# Sequence changes in a minibinder against GlcG

The target is Glc operon protein GlcG from Comamonadaceae.

Target sequence: MTKREPGLRLTSNQAQQLVQNAIAAGLGEGLAVSAAVVDSSGHLLAFGRADEAFLGSIDASMAKARTAVYFRRDTGAMQRALEQGKTAYLALTGALPLEGGVPLHAGDSVVGGLGISGASSMQDGTLARAAASFMSGLGEHGA

Starting binder sequence: MTDFEKAVAKFRRLYRQIMAAYTDEKRVELVLTLMRIIALAYESGDKKEIRLANKLFEDAVDMLQEVLARQ

This is the structural model for those sequences.
Amino acid sequence: MTKREPGLRLTSNQAQQLVQNAIAAGLGEGLAVSAAVVDSSGHLLAFGRADEAFLGSIDASMAKARTAVYFRRDTGAMQRALEQGKTAYLALTGALPLEGGVPLHAGDSVVGGLGISGASSMQDGTLARAAASFMSGLGEHGA
Amino acid sequence: MTDFEKAVAKFRRLYRQIMAAYTDEKRVELVLTLMRIIALAYESGDKKEIRLANKLFEDAVDMLQEVLARQ
């Protein structure tokens, strides 16, 4: 039946919990964001939007999540490289090189991506990294 | 040849083709091939493959930086 080890795949329930946590954390700071979680192939597992998040944040949160998975990189690092003059980051097909996307780890494996949009780049990134830190807690409780 | 080796070979061909004559279509194919190389490397967990994938990412960014400046 299954050929994969437990804990190497992000579940729908885990993804939904990450999204809810990110939106709640943003609201606690007066920030209205959209949050998206994708699997390790970049396919959407969960999405949520705070009621006041602007409409552009919807697609941006999904694009940031996919970008983090496609390149196995924090999109803030990509934005910093772009700001330092590597304008070729704008030519990476399918990438949104703007802060707010992070890979989600289970151990050494990248099991998905999380994208947050709707506040400043720094705020989006801070929320995304904080939400991603719950992955270690999920492993402790879900194992 | 493994799927990783096939993808790297395709990347290197596209890289040379873009250096000779840039097109948007070749850039798109290069980046998609790079995404596949990265995915294969991380799925394998082979540290040599991951290092190469990351090097090819930087090579692609550096090359596109130079080529697009001439367009």

All structures and effects on binding described here are computed predictions, not measurements.

Round 1. Relative to the starting sequence, Glu58Trp and Gln65Met, both in helix 3, make a much poorer predicted binder. Glu58 only grazes the target, but Gln65 hydrogen-bonds to the backbone of target Gly85, Thr87 and Ala88. Methionine has no amide to offer that loop, which may be why the variant finds no reliable pose, though the tryptophan could contribute. Both changes are dropped.

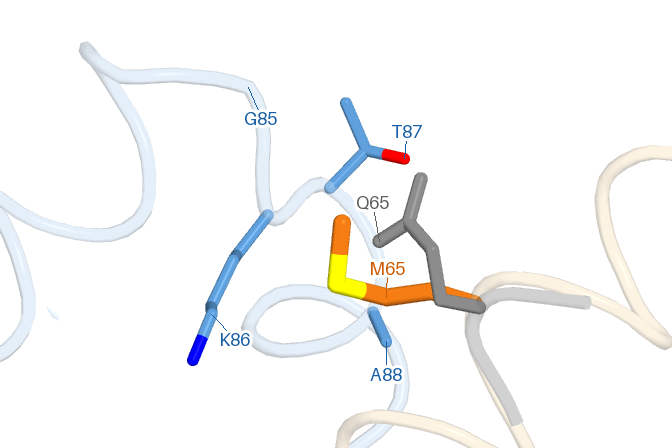
Gln65Met overlaid on the parent pose beside target Gly85 to Ala88, with the old side chain gray, the new one orange and target residues blue. These views use one predicted model apiece and draw its polar contacts as dashes; some don't hold up in repeat predictions, and the text doesn't count them.

Round 2. Glu25Ser and Met35Arg in helix 2, with Ala69Pro in the binder's tail, strongly favor predicted binding. Arg35 lies against target Tyr70 and Phe71 as methionine does, and adds a hydrogen bond to the backbone of target Thr93. Nearby, binder Val31 picks up target Phe71, and Leu32 replaces Val28 against target Thr93. Positions 25 and 69 make no lasting contact, so the arginine is the likeliest cause, although it is not tested alone. This variant becomes the parent sequence.

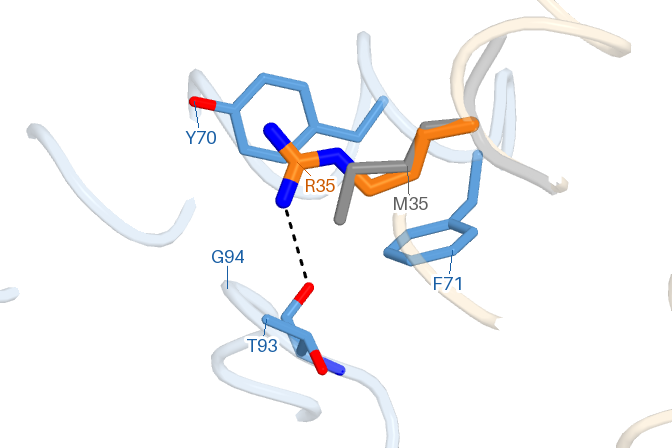
Met35Arg with target Tyr70, Phe71, Thr93 and Gly94.

Round 3. With Arg27Tyr, Val31Ser and Arg35Leu along helix 2, the binder is predicted to hold the target far more loosely. In the parent sequence all three positions meet target Thr93, the arginines through hydrogen bonds, and Val31 also touches target Phe71 and Leu92. The variant cannot be placed with confidence, plausibly because it gives up polar anchors and nonpolar packing together.

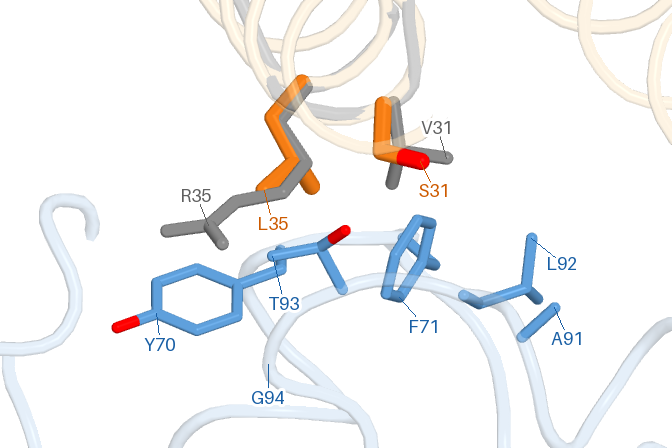
Arg35Leu and Val31Ser overlaid on the parent pose near target Tyr70, Phe71, Leu92 and Thr93.

Round 4. Compared with the parent sequence, Ile38Tyr and Gln65Tyr give a poorer modelled binder. On helix 2, Tyr38 keeps the isoleucine's contacts with target Phe71 and Arg72 and adds a hydrogen bond to target Arg73. Tyr65, however, only skims the loop that glutamine holds, and binder Arg35 loses its bond to target Thr93. The losses seem to outweigh the gain.

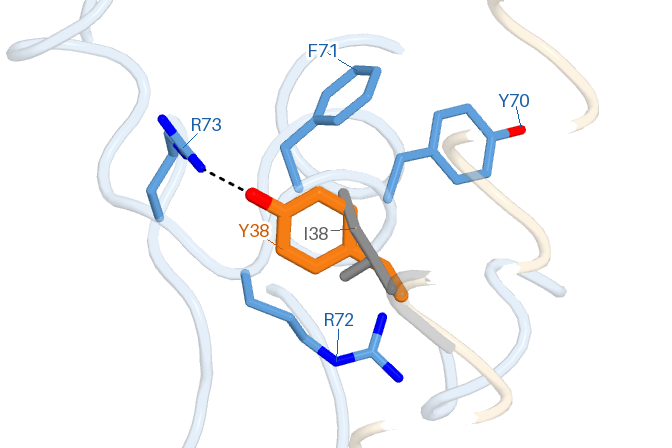
Ile38Tyr with target Tyr70 to Arg73.

Round 5. Ile38Asp, Asn54Gln and Val61Tyr heavily disfavor computed binding, and no dependable complex emerges. Aspartate puts a charge where Ile38 covers target Phe71. On helix 3, glutamine lengthens a side chain that hydrogen-bonds to target Arg73, and tyrosine adds bulk where Val61 meets target Tyr89. Any of these could be responsible.

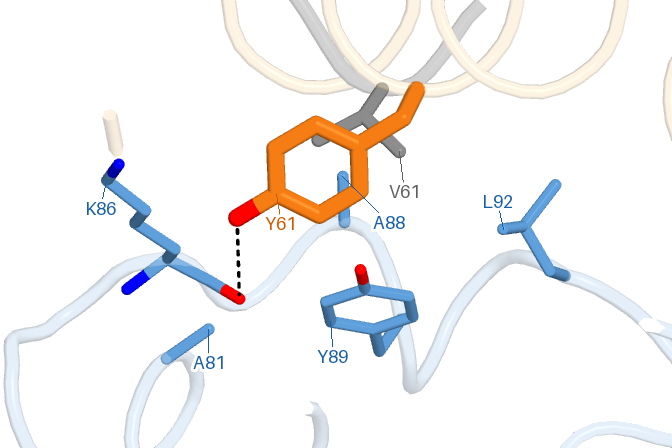
Val61Tyr with target Lys86, Ala88, Tyr89 and Leu92.

Round 6. As for Ile38Ala and Gln65Leu, the expected result is much looser binding. Alanine is probably too short to reach target Phe71 and Arg72, and leucine cannot reproduce the glutamine's hydrogen bonds around target Thr87. The variant has no settled pose to show which matters more.

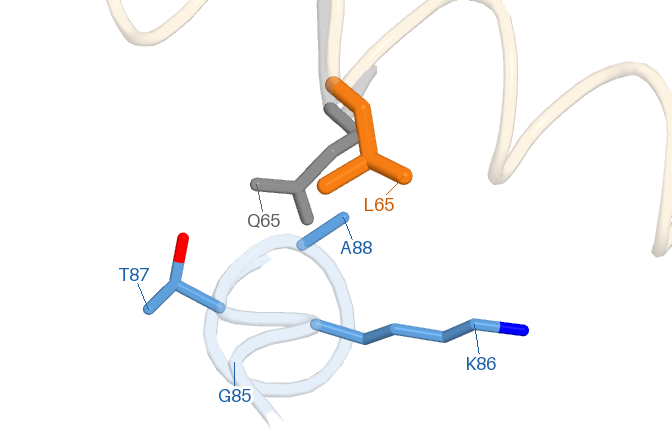
Gln65Leu overlaid on the parent pose beside target Gly85 to Ala88.

Round 7. Against the parent sequence, Arg35Tyr, Phe57Tyr and Val61Trp make a far poorer predicted binder, with an uncertain placement. Phe57, on helix 3, normally sits among target Phe71, Arg73, Tyr89 and Leu92. A hydroxyl in that largely nonpolar patch may be costly, as may the large rings at binder positions 35 and 61.

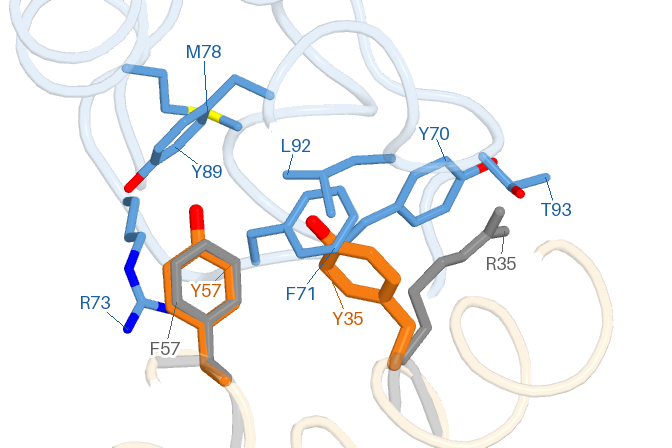
Arg35Tyr and Phe57Tyr overlaid on the parent pose near target Tyr70, Phe71, Tyr89 and Leu92.

Round 8. Arg35Lys, together with Leu68Val just past helix 3, strongly disfavors predicted binding. Yet Lys35 keeps both the packing against target Tyr70 and Phe71 and the backbone bond to target Thr93, while Val68 meets target Ala91 more fully than leucine does. What disappears is binder Val31 against target Phe71 and binder Leu32 against target Thr93. These modest shifts hardly explain so large a drop.

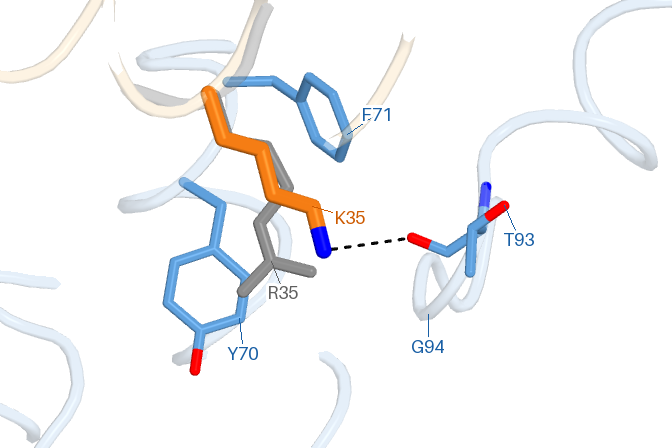
Arg35Lys with target Tyr70, Phe71, Thr93 and Gly94.

Round 9. Carrying Val28Ala and Ile38Val, the binder is modelled as binding much more loosely. Position 28 only brushes target Thr93 either way. Val38, one carbon smaller than isoleucine, lets go of target Phe71 and Arg72, and binder Arg35 moves its hydrogen bond from target Thr93 to Tyr70. This suggests that the isoleucine's full reach helps seat helix 2.

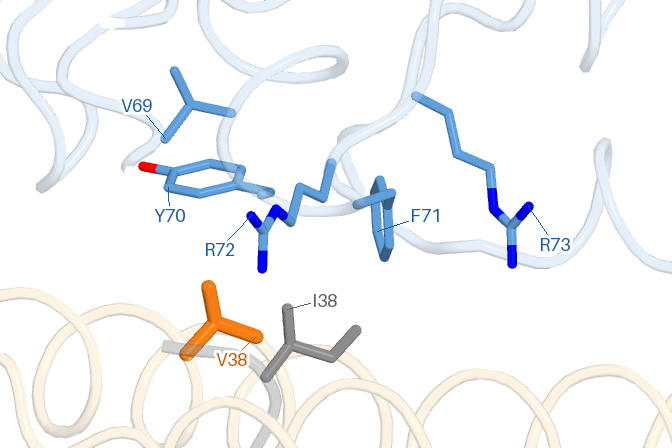
Ile38Val with target Val69 to Arg73.

Round 10. Val31Asn, Asn54Tyr and Gln65Tyr yield a much poorer computed binder than the parent sequence. Asparagine brings an amide to the valine's place beside target Phe71 and Leu92, while the tyrosines replace amides bonded to target Arg73 and the Thr87 loop. No convincing pose results, and the three effects cannot be separated.

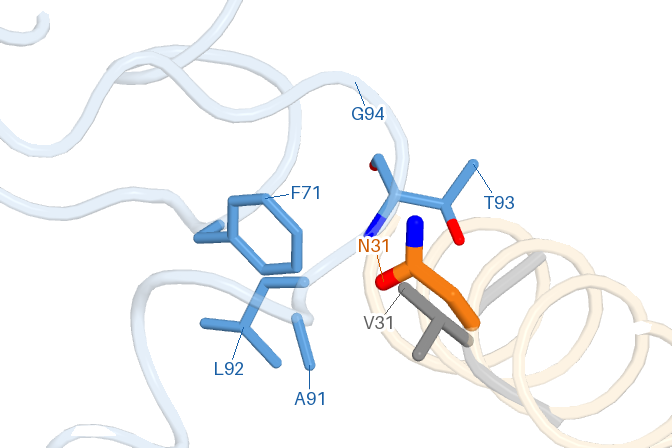
Val31Asn overlaid on the parent pose near target Phe71, Leu92 and Thr93.

Round 11. Arg35Ile and Ile38Val sharply disfavor modelled binding and leave the docking in doubt. Isoleucine cannot make the arginine's hydrogen bond to target Thr93, and Val38 already falls short of target Phe71 in round 9. Shortening both side chains probably uncovers that ring.

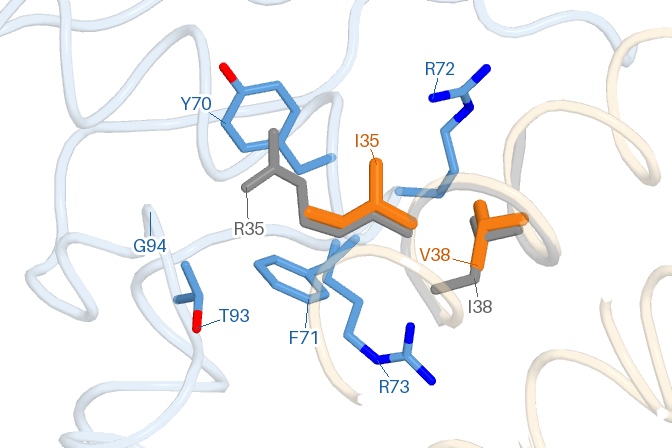
Arg35Ile and Ile38Val overlaid on the parent pose near target Tyr70, Phe71, Arg72 and Thr93.

Round 12. With Phe57Trp and Leu68Gly, predicted binding is far looser, and the complex is poorly defined. Tryptophan may be too large for the phenylalanine's place between target Phe71, Tyr89 and Leu92. Glycine removes only a glancing contact with target Ala91, but it could also fray the end of helix 3.

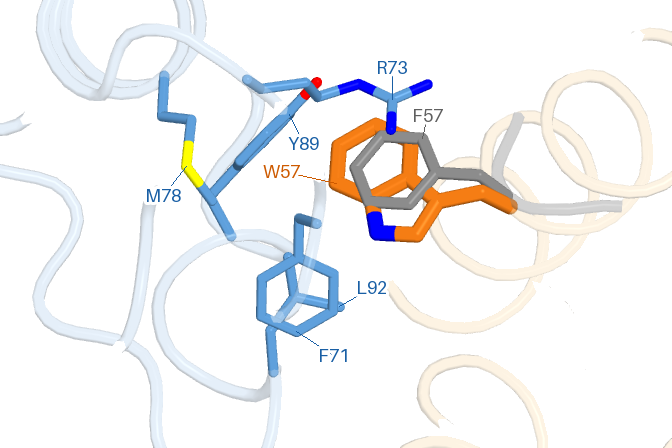
Phe57Trp overlaid on the parent pose among target Phe71, Arg73, Met78, Tyr89 and Leu92.

Round 13. Relative to the parent sequence, Thr2Ser, Thr23Asp and Val28Ile make a much poorer predicted binder, with no trustworthy pose. Both threonines lie in binder loops without steady target contact, and Val28 scarcely reaches target Thr93. The contacts do not explain this result.

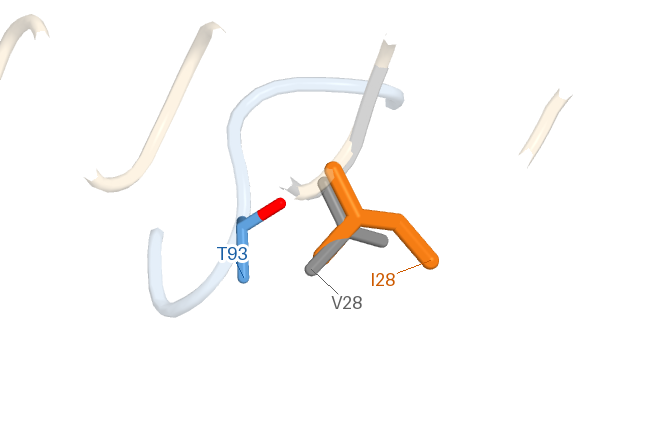
Val28Ile overlaid on the parent pose beside target Thr93.

Round 14. Arg27Val, Val61Tyr and Gln65Met weigh heavily against computed binding, and the binder's position becomes uncertain. The new side chains cannot make the hydrogen bonds from Arg27 to target Ala91 and Thr93, or from Gln65 to the target's Thr87 loop. Tyr61 may also crowd target Tyr89.

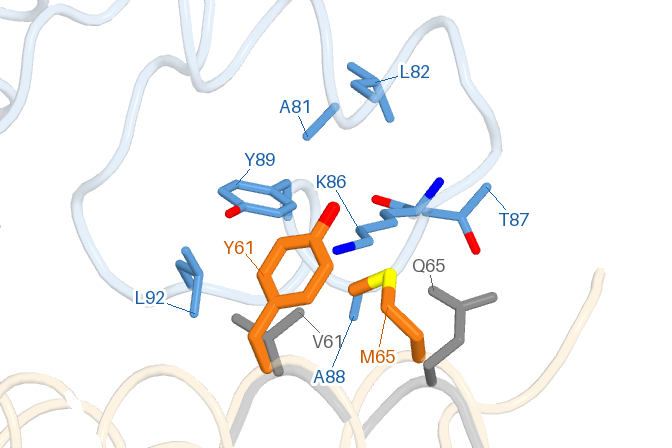
Gln65Met and Val61Tyr overlaid on the parent pose near target Lys86, Thr87, Ala88 and Tyr89.

Round 15. Given Val28Ile and Val31Thr, the binder is expected to bind about as tightly as the parent sequence. Ile28 stays at the edge of target Thr93. Thr31, similar to valine in shape, keeps target Leu92 and hydrogen-bonds to Thr93, but it loses target Phe71, and binder Arg27 gives up its own bond to Thr93. The trade looks even, and the parent sequence stays. Since Ile28 is tolerated here, the loop changes become likelier causes of the round 13 result.

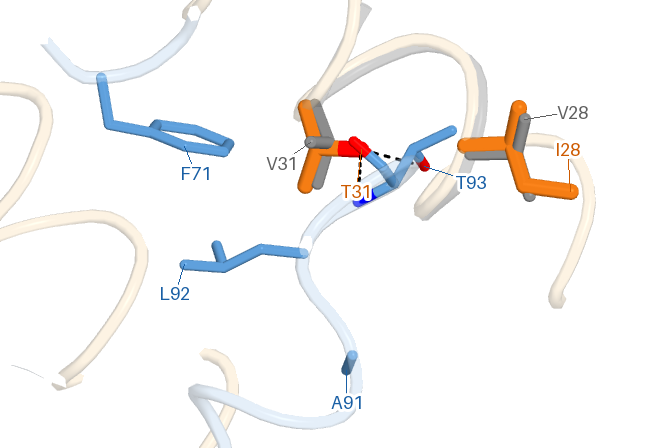
Val31Thr and Val28Ile with target Phe71, Ala91, Leu92 and Thr93.

Round 16. Gln65Ser and Leu68Tyr produce a far poorer modelled binder than the parent sequence. Serine is polar but apparently too short to make the glutamine's hydrogen bonds, and it only grazes target Lys86 to Ala88. Tyr68 rests against target Ala91, while binder Arg27 loses its bond to target Thr93. The added packing does not appear to compensate.

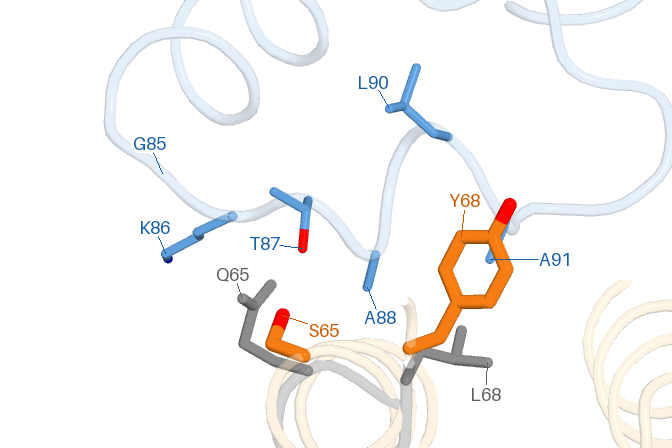
Gln65Ser and Leu68Tyr with target Gly85 to Ala88, Leu90 and Ala91.

Round 17. Met19Lys in helix 1 and Glu58Asp in helix 3 favor predicted binding. Position 19 has no stable contact before or after, and the shorter Asp58 gives up a marginal one with target Arg73. The contacts at these positions do not account for the gain, which may be indirect. Both changes are kept.

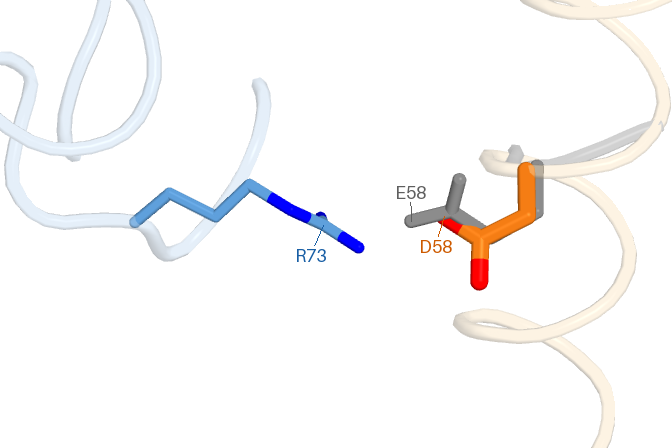
Glu58Asp with target Arg73.

The best design is that of round 17, which carries Met19Lys, Glu25Ser, Met35Arg, Glu58Asp and Ala69Pro. It is predicted to bind far better than the starting sequence, through a confidently modelled interface.

Final binder sequence: MTDFEKAVAKFRRLYRQIKAAYTDSKRVELVLTLRRIIALAYESGDKKEIRLANKLFDDAVDMLQEVLPRQ

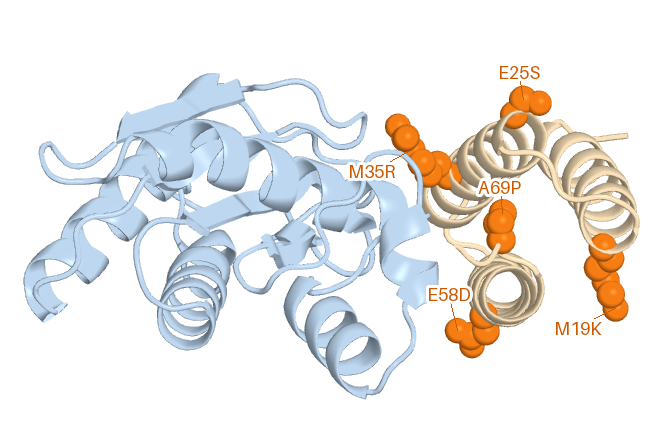
The final complex, with the target pale blue, the binder pale orange and the side chains that differ from the start as orange spheres.

The predictions favor a binder that covers target Phe71, Tyr89 and Leu92 with closely sized nonpolar side chains: Val31, Ile38, Phe57 and Val61, with threonine tolerated at 31. Around that patch they favor long polar side chains that reach the target's backbone: Arg27 to Ala91, Arg35 to Thr93, and Gln65 to Gly85, Thr87 and Ala88. In the final model, binder Asn54 also hydrogen-bonds to target Arg73, Tyr42 lies against target Arg72 and Val110, and Lys47 forms a salt bridge with target Asp108, though the last two positions are never varied.

The predictions argue against replacing Gln65, exchanging Arg35 even for lysine, shrinking Ile38, or enlarging Phe57 and Val61. Because every round combines changes, each of these preferences remains an inference.